# Fitting a nanobody to a TlpA family reductase

How does a binder grip a greasy surface that has charges along its edge? Our site, on a TlpA family protein disulfide reductase from Alkalicoccus, is built from helices and loops rich in methionine and other nonpolar residues, with arginines among them. A partner has to cover the hydrocarbon while leaving each charge with water or a polar neighbour.

The target sequence: MSMPAFELYDIEEKRKYSSEEFQGKPLIITFWVSWCPDCNRDLEAKKVFYEAMDSDRLNMVMIHVPGRESEKGAGLKHYRDNNFPFLSLQDNGQKTYDAYQCMTLPTTVVVDKNGGVEAKFHDKASIQDMMPAVARVMM

Our starting nanobody: QVQLVESGGGLVQAGDSLRLSCAASGRTFSDLRVGWFRQAPGKERERVASIDVRDGSTDYADSVKGRFTISRDNAKRTLYLQMNTLKPEDTAVYYCAALSTPLRLYWGQGTQVTVSS

Predicted complex (target, then binder):
């Protein structure tokens, strides 16, 4: 299955990114909202992982889902307050979230270098649960 | 420190078989996946085959499917590549690779495989 295409601004609305810009390397996408304890746990683990990984071989990106937020501006505030080292895009409501057929927050999608969806993980998956899929797309 | 040492390369004729070995030595981290890559002169290094350390699932490049078999001996901590029906286009330096947590990629020194027509 190929990754659904997107064109989204970053969460700070400085630049627009297309899904095609991430091809050529494996990609981890995390769909998130600010109020979600599972999102916070998941993203903190990914922050630690991101700081240790070889960034030349793997991309990580977040997609903020404002259509699931309870407060305007909460996503941007949370992103800044937690000093995440990876890019967050801003969904149009939840259009991209729905296109990826996400059922939980967070949802993690592992994409190979050719844009093929390798795996999708629900909110209860740990980063350790994700590693075999990540390893498959890297090797 | 992890060292990966390949062996078993050499010069063979088209149609021949060859078996490569990769021995791991030194302190190891938790491996996630191990595999073989190759690089022909003037070309980019490409994946040949890989195997998941935990469940043994394999993946192969299309160009080698049905001819090459990756396997692992857990007791010996050795990775193998059985290469059957070799072709001149299989000529390359073959590298053993291991991907460990938290995604550190380790390489061997490589072993030359040359297939003459």
């Amino acid at each position: 299955m190929s990754m659904p295409a997107f064109e989204l601004y970053d969460i700070e609305e400085k630049r627009k990114y297309s899904s095609e810009e991430f091809q050529g390397k494996p990609l981890i996408i995390t769909f998130w909202v600010s109020w979600c304890p599972d999102c916070n746990r998941d993203l903190e683990a990914k922050k630690v992982f991101y700081e240790a990984m070889d960034s030349d071989r793997l991309n990580m990106v977040m997609i903020h889902v404002p259509g699931r937020e309870s407060e305007k501006g909460a996503g941007l505030k949370h992103y800044r307050d937690n000093n995440f080292p990876f890019l967050s895009l801003q969904d149009n409501g939840q259009k991209t979230y729905d296109a990826y057929q996400c059922m939980t927050l967070p949802t993690t999608v592992v994409v190979d270098k050719n844009g093929g969806v390798e795996a999708k993980f629900h909110d209860k998956a740990s980063i350790q649960d994700m590693m075999p899929a990540v390893a498959r797309v890297m090797m | 420190q992890v060292q990966l040492v390949e062996s078993g390369g050499g010069l063979v004729q088209a149609g021949d078989s060859l078996r490569l070995s990769c021995a791991a030595s030194g302190r190891t981290f938790s491996d996630l996946r191990v595999g073989w890559f190759r690089q022909a002169p003037g070309k980019e290094r490409e994946r040949v085959a890989s195997i998941d350390v935990r469940d043994g699932s394999t993946d192969y490049a299309d160009s080698v499917k049905g001819r090459f078999t990756i396997s692992r001996d857990n007791a010996k901590r050795t990775l193998y590549l059985q290469m059957n029906t070799l072709k001149p286009e299989d000529t390359a330096v073959y590298y053993c690779a291991a991907l460990s947590t938290p995604l550190r990629l380790y390489w061997g020194q490589g072993t030359q495989v040359t297939v003459s027509s």

We number sequentially along each chain, without an antibody scheme. Every structure and binding effect here comes from computation, and none from measurement.

At the start, the binder's CDR3 lays Leu99 and Leu103 across a patch that includes target Phe49, Met131, Val134 and Met138. Target Met139 is surrounded by binder Arg33, Phe37, Arg47, Ser50 and Leu99. Each round mutates the best binder so far, which we call the parent.

## 1. S50L + L99F

Binder Ser50 rests against target Met139 and hydrogen-bonds to its backbone, while binder Leu99 touches target Ala135, Met138 and Met139. With both enlarged, predicted affinity is far lower than the parent's.

No reliable bound arrangement emerges. Leucine lacks serine's hydroxyl and phenylalanine needs more room, so either could be responsible.

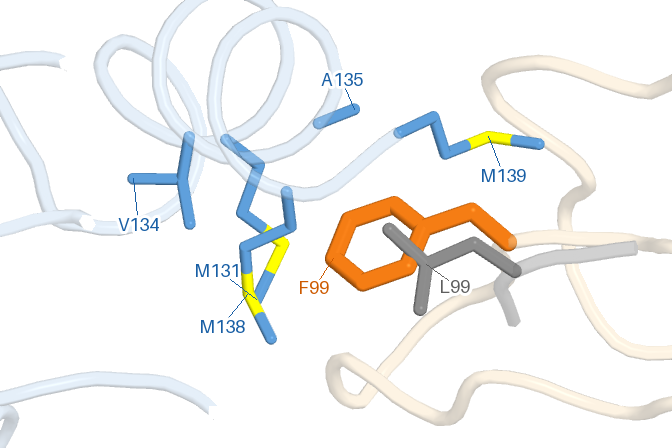
L99F beside target Met131, Val134, Ala135, Met138 and Met139, with the old side chain gray, the new one orange and the target blue. Each close-up shows one of several predicted models, with close polar atoms joined by dashes; the description keeps to bonds found in a majority of the models.

## 2. S50W + L105D

Now Ser50, beside target Met139, becomes tryptophan, and Leu105, which leans on target Arg57, becomes aspartate. Relative to the parent, the pair greatly weakens the modelled association.

The complex is too uncertain to read. Aspartate could in principle pair with arginine, but lost nonpolar contact or tryptophan's bulk may outweigh that.

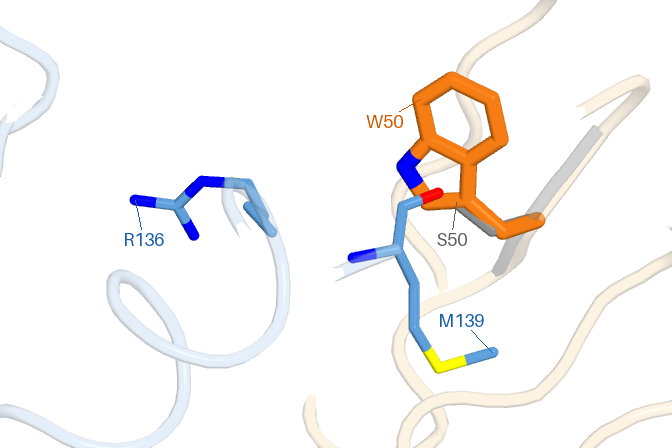
S50W overlaid on the parent's pose, near target Arg136 and Met139.

## 3. A97F

Ala97, at the base of CDR3, only grazes target Met139. In the A97F variant, the binder's predicted hold is weaker.

We get no trustworthy placement for the ring. Perhaps the space beside this alanine cannot take a rigid aromatic group.

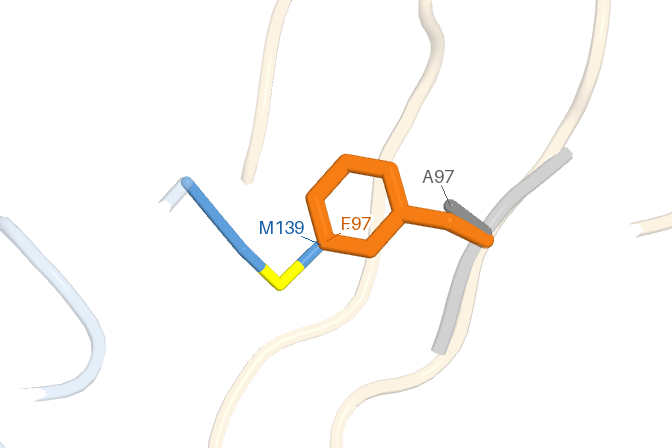
A97F overlaid on the parent's pose, near target Met139.

## 4. R54N + L105D

Arg54 in CDR2 brushes target Pro132, and binder Leu105 lies against target Arg57. With asparagine and aspartate in their places, the variant is modelled as a severely compromised binder.

Its position on the target is unresolved. Both variants containing L105D have fared badly, which casts suspicion on the aspartate without isolating it.

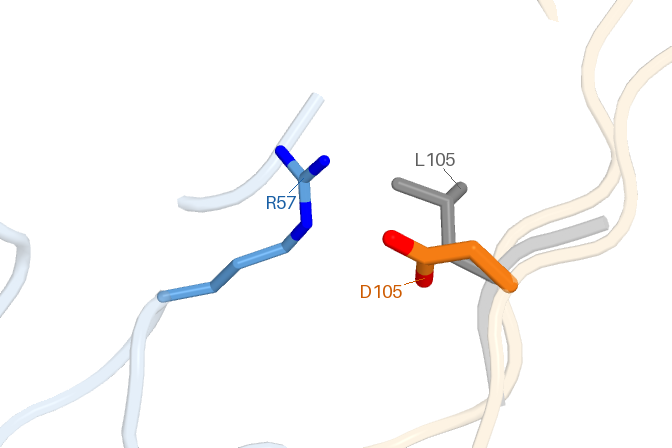
L105D overlaid on the parent's pose, near target Arg57.

## 5. D52Y

Asp52 in CDR2 makes only glancing contact with target Pro132. We would expect the D52Y variant to bind much more weakly than the parent.

There is no dependable complex, and so faint a contact does not explain the loss. The short acid may help organize the binder's own surface.

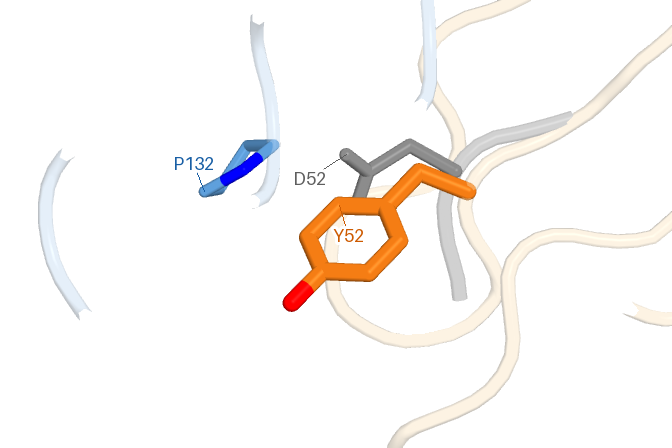
D52Y overlaid on the parent's pose, near target Pro132.

## 6. R33Y + D52S

Arg33 in CDR1 stretches across target Ala135, Arg136 and Met139. It becomes tyrosine, while Asp52, near target Pro132, becomes serine. Computed affinity falls far below the parent's.

The binder finds no convincing orientation. Arginine's flexible stem may fit where a ring cannot, though losing the aspartate could matter as much.

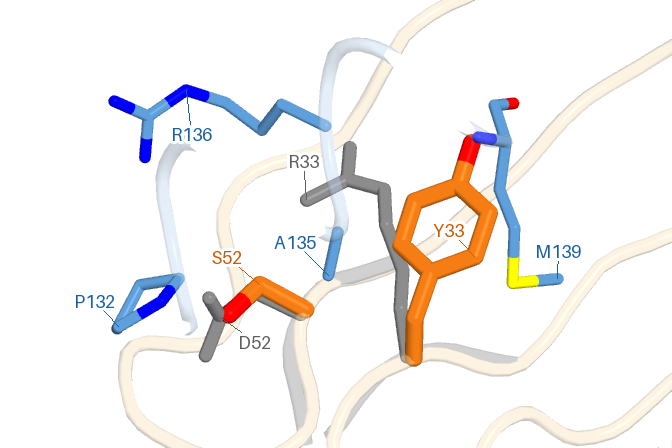
R33Y + D52S overlaid on the parent's pose, near target Pro132, Ala135, Arg136 and Met139.

## 7. S57D + L105F

Ser57 in CDR2 has no lasting target contact, and Leu105 in CDR3 touches only target Arg57. Together these mutations strengthen the predicted association, and the variant becomes the parent.

Binder Asp57 forms a salt bridge with target Arg136. The unchanged binder Asp59 now also touches and pairs with that arginine, although binder Arg33 brings a like charge close. Meanwhile, Phe105 reaches target Met138 and Met139 as well as Arg57. Charge pairing and a ring against methionines are both plausible gains, and we cannot divide the credit.

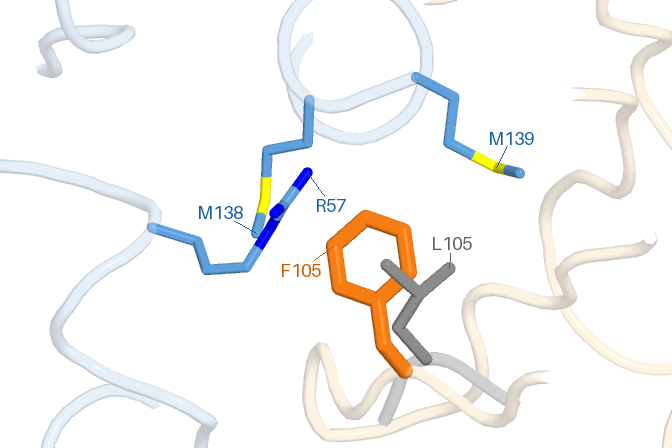
L105F beside target Arg57, Met138 and Met139.

## 8. D52E

This mutation keeps the charge of Asp52, still just grazing target Pro132, and adds one methylene. The binder's modelled hold is far weaker.

No clear binding geometry survives. Negative charge alone is apparently insufficient, and where the carboxylate sits probably matters.

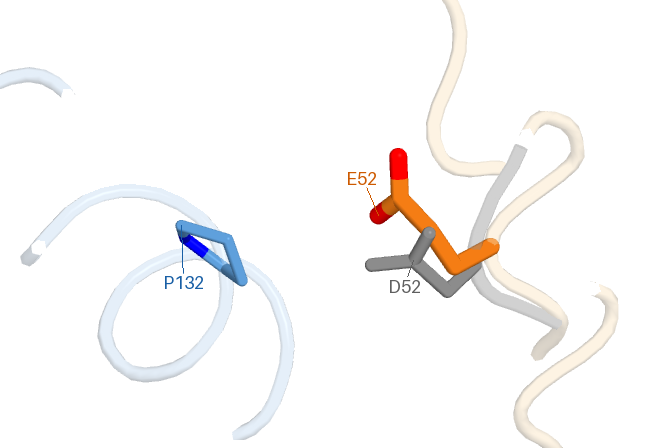
D52E overlaid on the parent's pose, near target Pro132.

## 9. D57S + A97E

Asp57, paired with target Arg136, returns to serine, and Ala97, at the edge of target Met139, becomes glutamate. The variant is predicted to be a poorer binder.

Glu97 gains a salt bridge to target Arg57 and lies against Met139. However, binder position 57 loses its bridge, and binder Asp59 stops packing against target Arg136. The new ion pair seemingly fails to repay those losses, or the cost of a larger residue at 97.

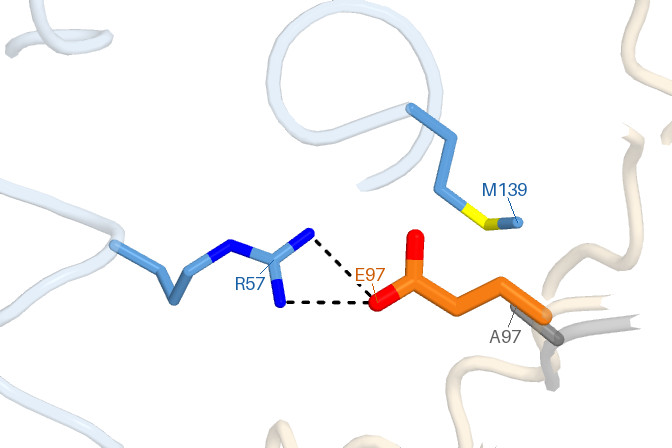
A97E beside target Arg57 and Met139.

## 10. R54S

In this parent, binder Arg54 makes no persistent contact with the target. We would expect the R54S variant to bind more tightly, and it is carried forward.

Serine makes no steady contact either, so contacts do not explain the gain. Removing a positive charge that faces an arginine-bearing site is one possibility.

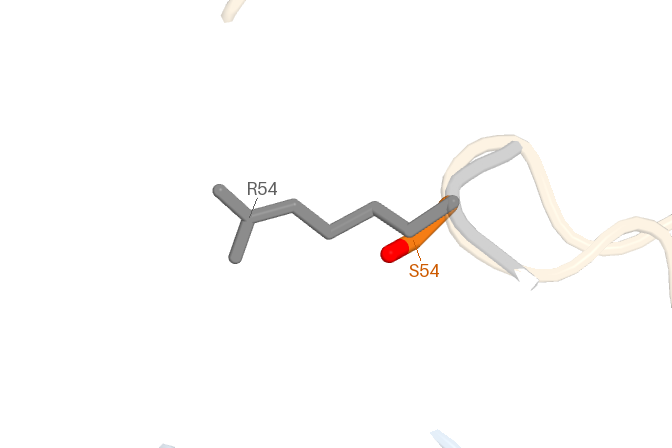
R54S, with no target residue close enough to be drawn.

## 11. R33S + D52E

Binder Arg33 covers target Ala135, Arg136 and Met139 despite the nearby like charge. It becomes serine, and Asp52, beside target Pro132, becomes glutamate. Predicted affinity is far lower.

We cannot place this binder with confidence. D52E was already damaging alone, so we learn little about the serine.

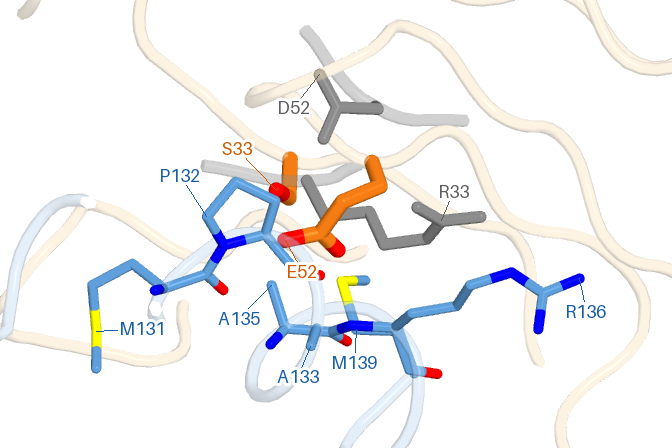
R33S + D52E overlaid on the parent's pose, near target Pro132, Ala135, Arg136 and Met139.

## 12. F29I + R33A

Both mutations lie in CDR1, where Phe29 has no regular target partner and Arg33 spans target Ala135, Arg136 and Met139. Relative to the parent, they sharply weaken the computed association.

Ala33 keeps only target Met139, and binder Asp57 and Asp59 both lose their bridges to target Arg136. Arg33 may therefore both supply packing and position those acids, although this round cannot exclude an effect of F29I.

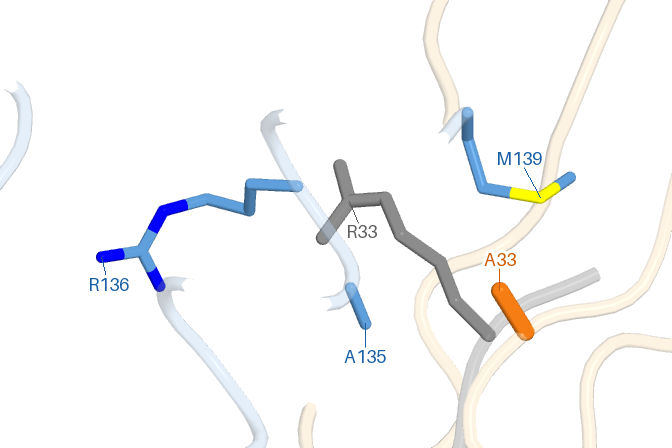
R33A beside target Ala135, Arg136 and Met139.

## 13. R33N + A98P

Arg33, with those same contacts, becomes asparagine, and Ala98, a CDR3 residue without steady target contact, becomes proline. The predicted hold is much weaker.

The bound structure is uncertain. Asparagine lacks arginine's reach and charge, and proline might distort the base of the loop.

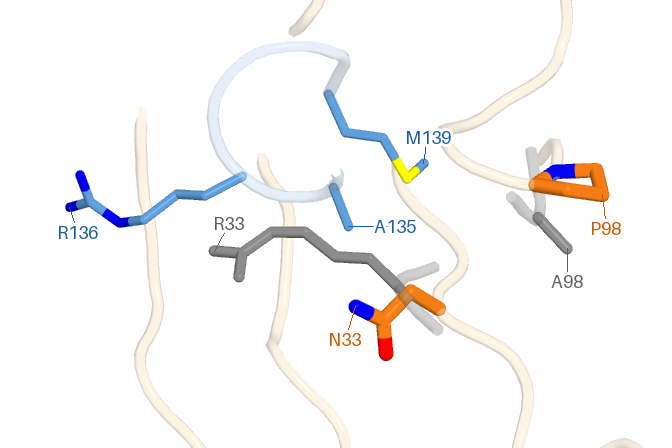
R33N + A98P overlaid on the parent's pose, near target Ala135, Arg136 and Met139.

## 14. D31Y + P102M

Asp31 in CDR1 has no stable target contact, while Pro102 in CDR3 now sits on target Phe49 and Ala52. The variant is modelled as an improved binder and becomes the parent.

Met102 keeps both contacts and adds target Val48, and binder Leu32 regains a contact with target Ala135. Flexible methionine probably covers this nonpolar helix more fully. Tyr31 finds no steady partner, but it could contribute indirectly.

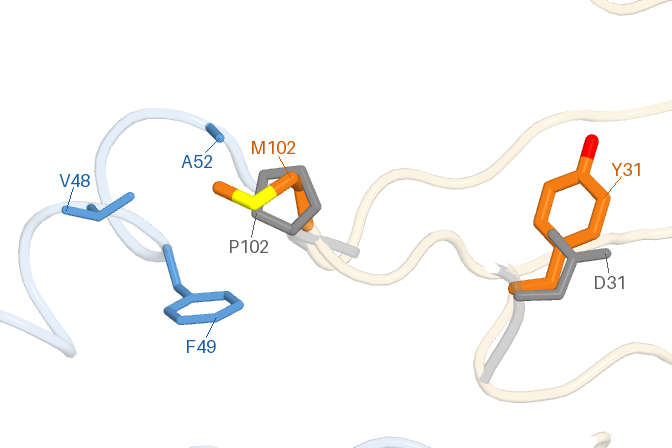
D31Y + P102M, shown with target Val48, Phe49 and Ala52.

## 15. R104P

Arg104 in CDR3 touches target Ala52 and hydrogen-bonds to its backbone. We would expect the proline variant to bind far more weakly than the parent.

No credible complex results. Proline cannot donate a hydrogen bond and it restricts the backbone, either of which could unsettle this loop.

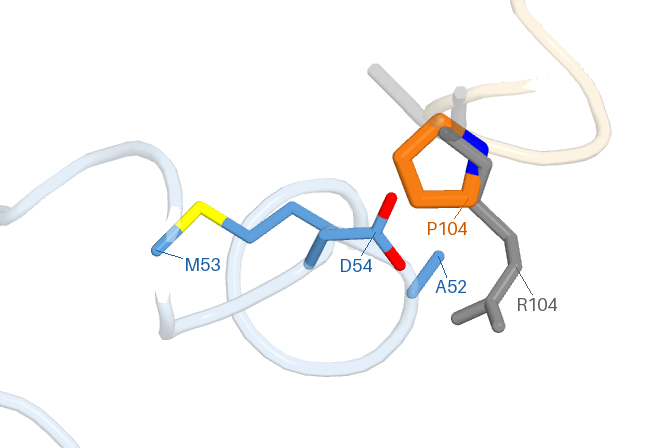
R104P overlaid on the parent's pose, near target Ala52, Met53 and Asp54.

## 16. D52E + D57A

Asp52, skimming target Pro132, is lengthened, and Asp57, bridged to target Arg136, is cut back to alanine. Computed affinity is lower than the parent's.

Glu52 now pairs with target Arg136, while Ala57 loses contact. Glutamate may be easier to accommodate once the neighbouring acid is gone, but the substitute bridge appears not to match the original arrangement.

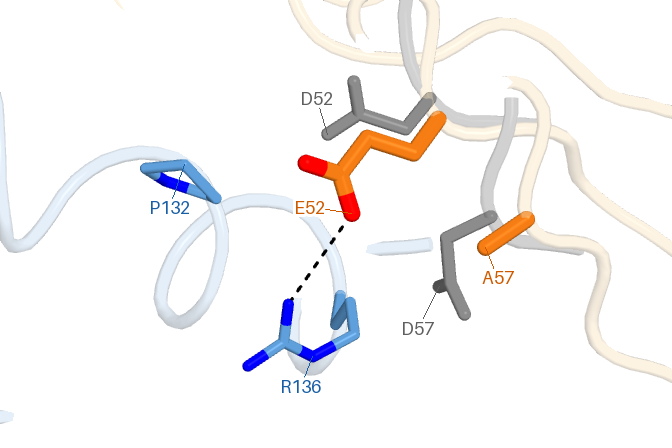
D52E + D57A beside target Pro132 and Arg136.

## 17. F29I + V34L

In CDR1, Phe29 has no consistent target contact and Val34 just reaches target Met139. These mutations leave the predicted association about the same, and the parent stays.

Ile29 remains unengaged and Leu34 still only brushes target Met139. This apparent tolerance of F29I points toward R33A as the main cost in round 12.

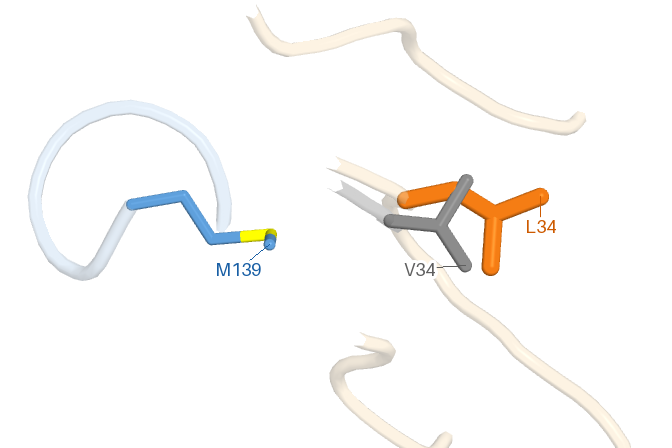
V34L beside target Met139.

## 18. V34L

Here Val34, at the fringe of target Met139, changes alone. The binder's modelled hold is essentially unchanged, and the mutation is not kept.

Leucine makes the same marginal contact, so its extra carbon probably buries nothing useful.

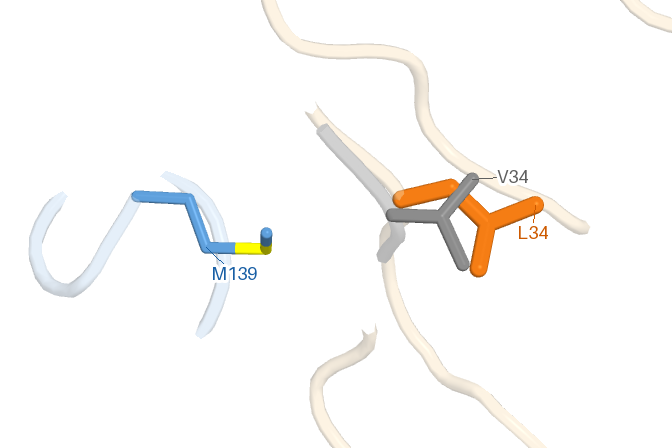
V34L as a single mutation, beside target Met139.

## What this target wants

The best design is the round 14 variant, carrying D31Y + R54S + S57D + P102M + L105F. It is predicted to bind far better than the start, with a confidently modelled interface.

Its sequence: QVQLVESGGGLVQAGDSLRLSCAASGRTFSYLRVGWFRQAPGKERERVASIDVSDGDTDYADSVKGRFTISRDNAKRTLYLQMNTLKPEDTAVYYCAALSTMLRFYWGQGTQVTVSS

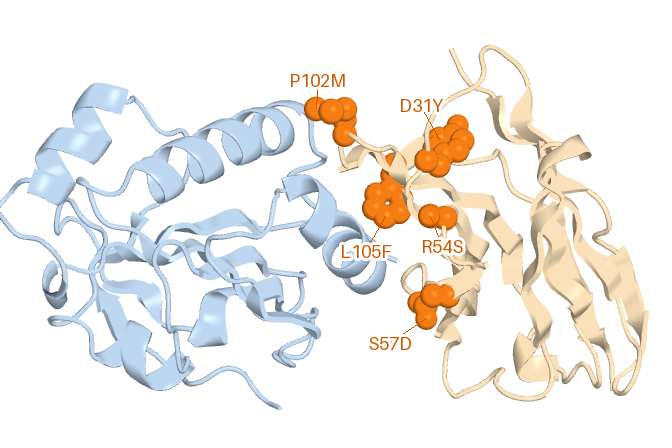
The whole final complex, with the target pale blue, the binder pale orange and the side chains that differ from the start as orange spheres.

The predictions favor a broad nonpolar CDR3 face. Binder Leu99 and Leu103 cover the patch around target Met138, Met102 extends over target Val48, Phe49 and Ala52, and aromatic Phe105 spans target Arg57, Met138 and Met139. Binder Leu32 and Phe37 add further packing, while small Ser50 and long Arg104 hydrogen-bond to the target backbone.

Around target Arg136, they favor acids at binder positions 57 and 59, with Arg33 retained despite its charge, aspartate at 52 and serine rather than arginine at 54.

They disfavor larger residues at binder position 52, phenylalanine at 97 and proline at 104. On the less direct evidence of paired mutations, they also argue against replacing Arg33, adding bulk at 50 or putting an acid at 105.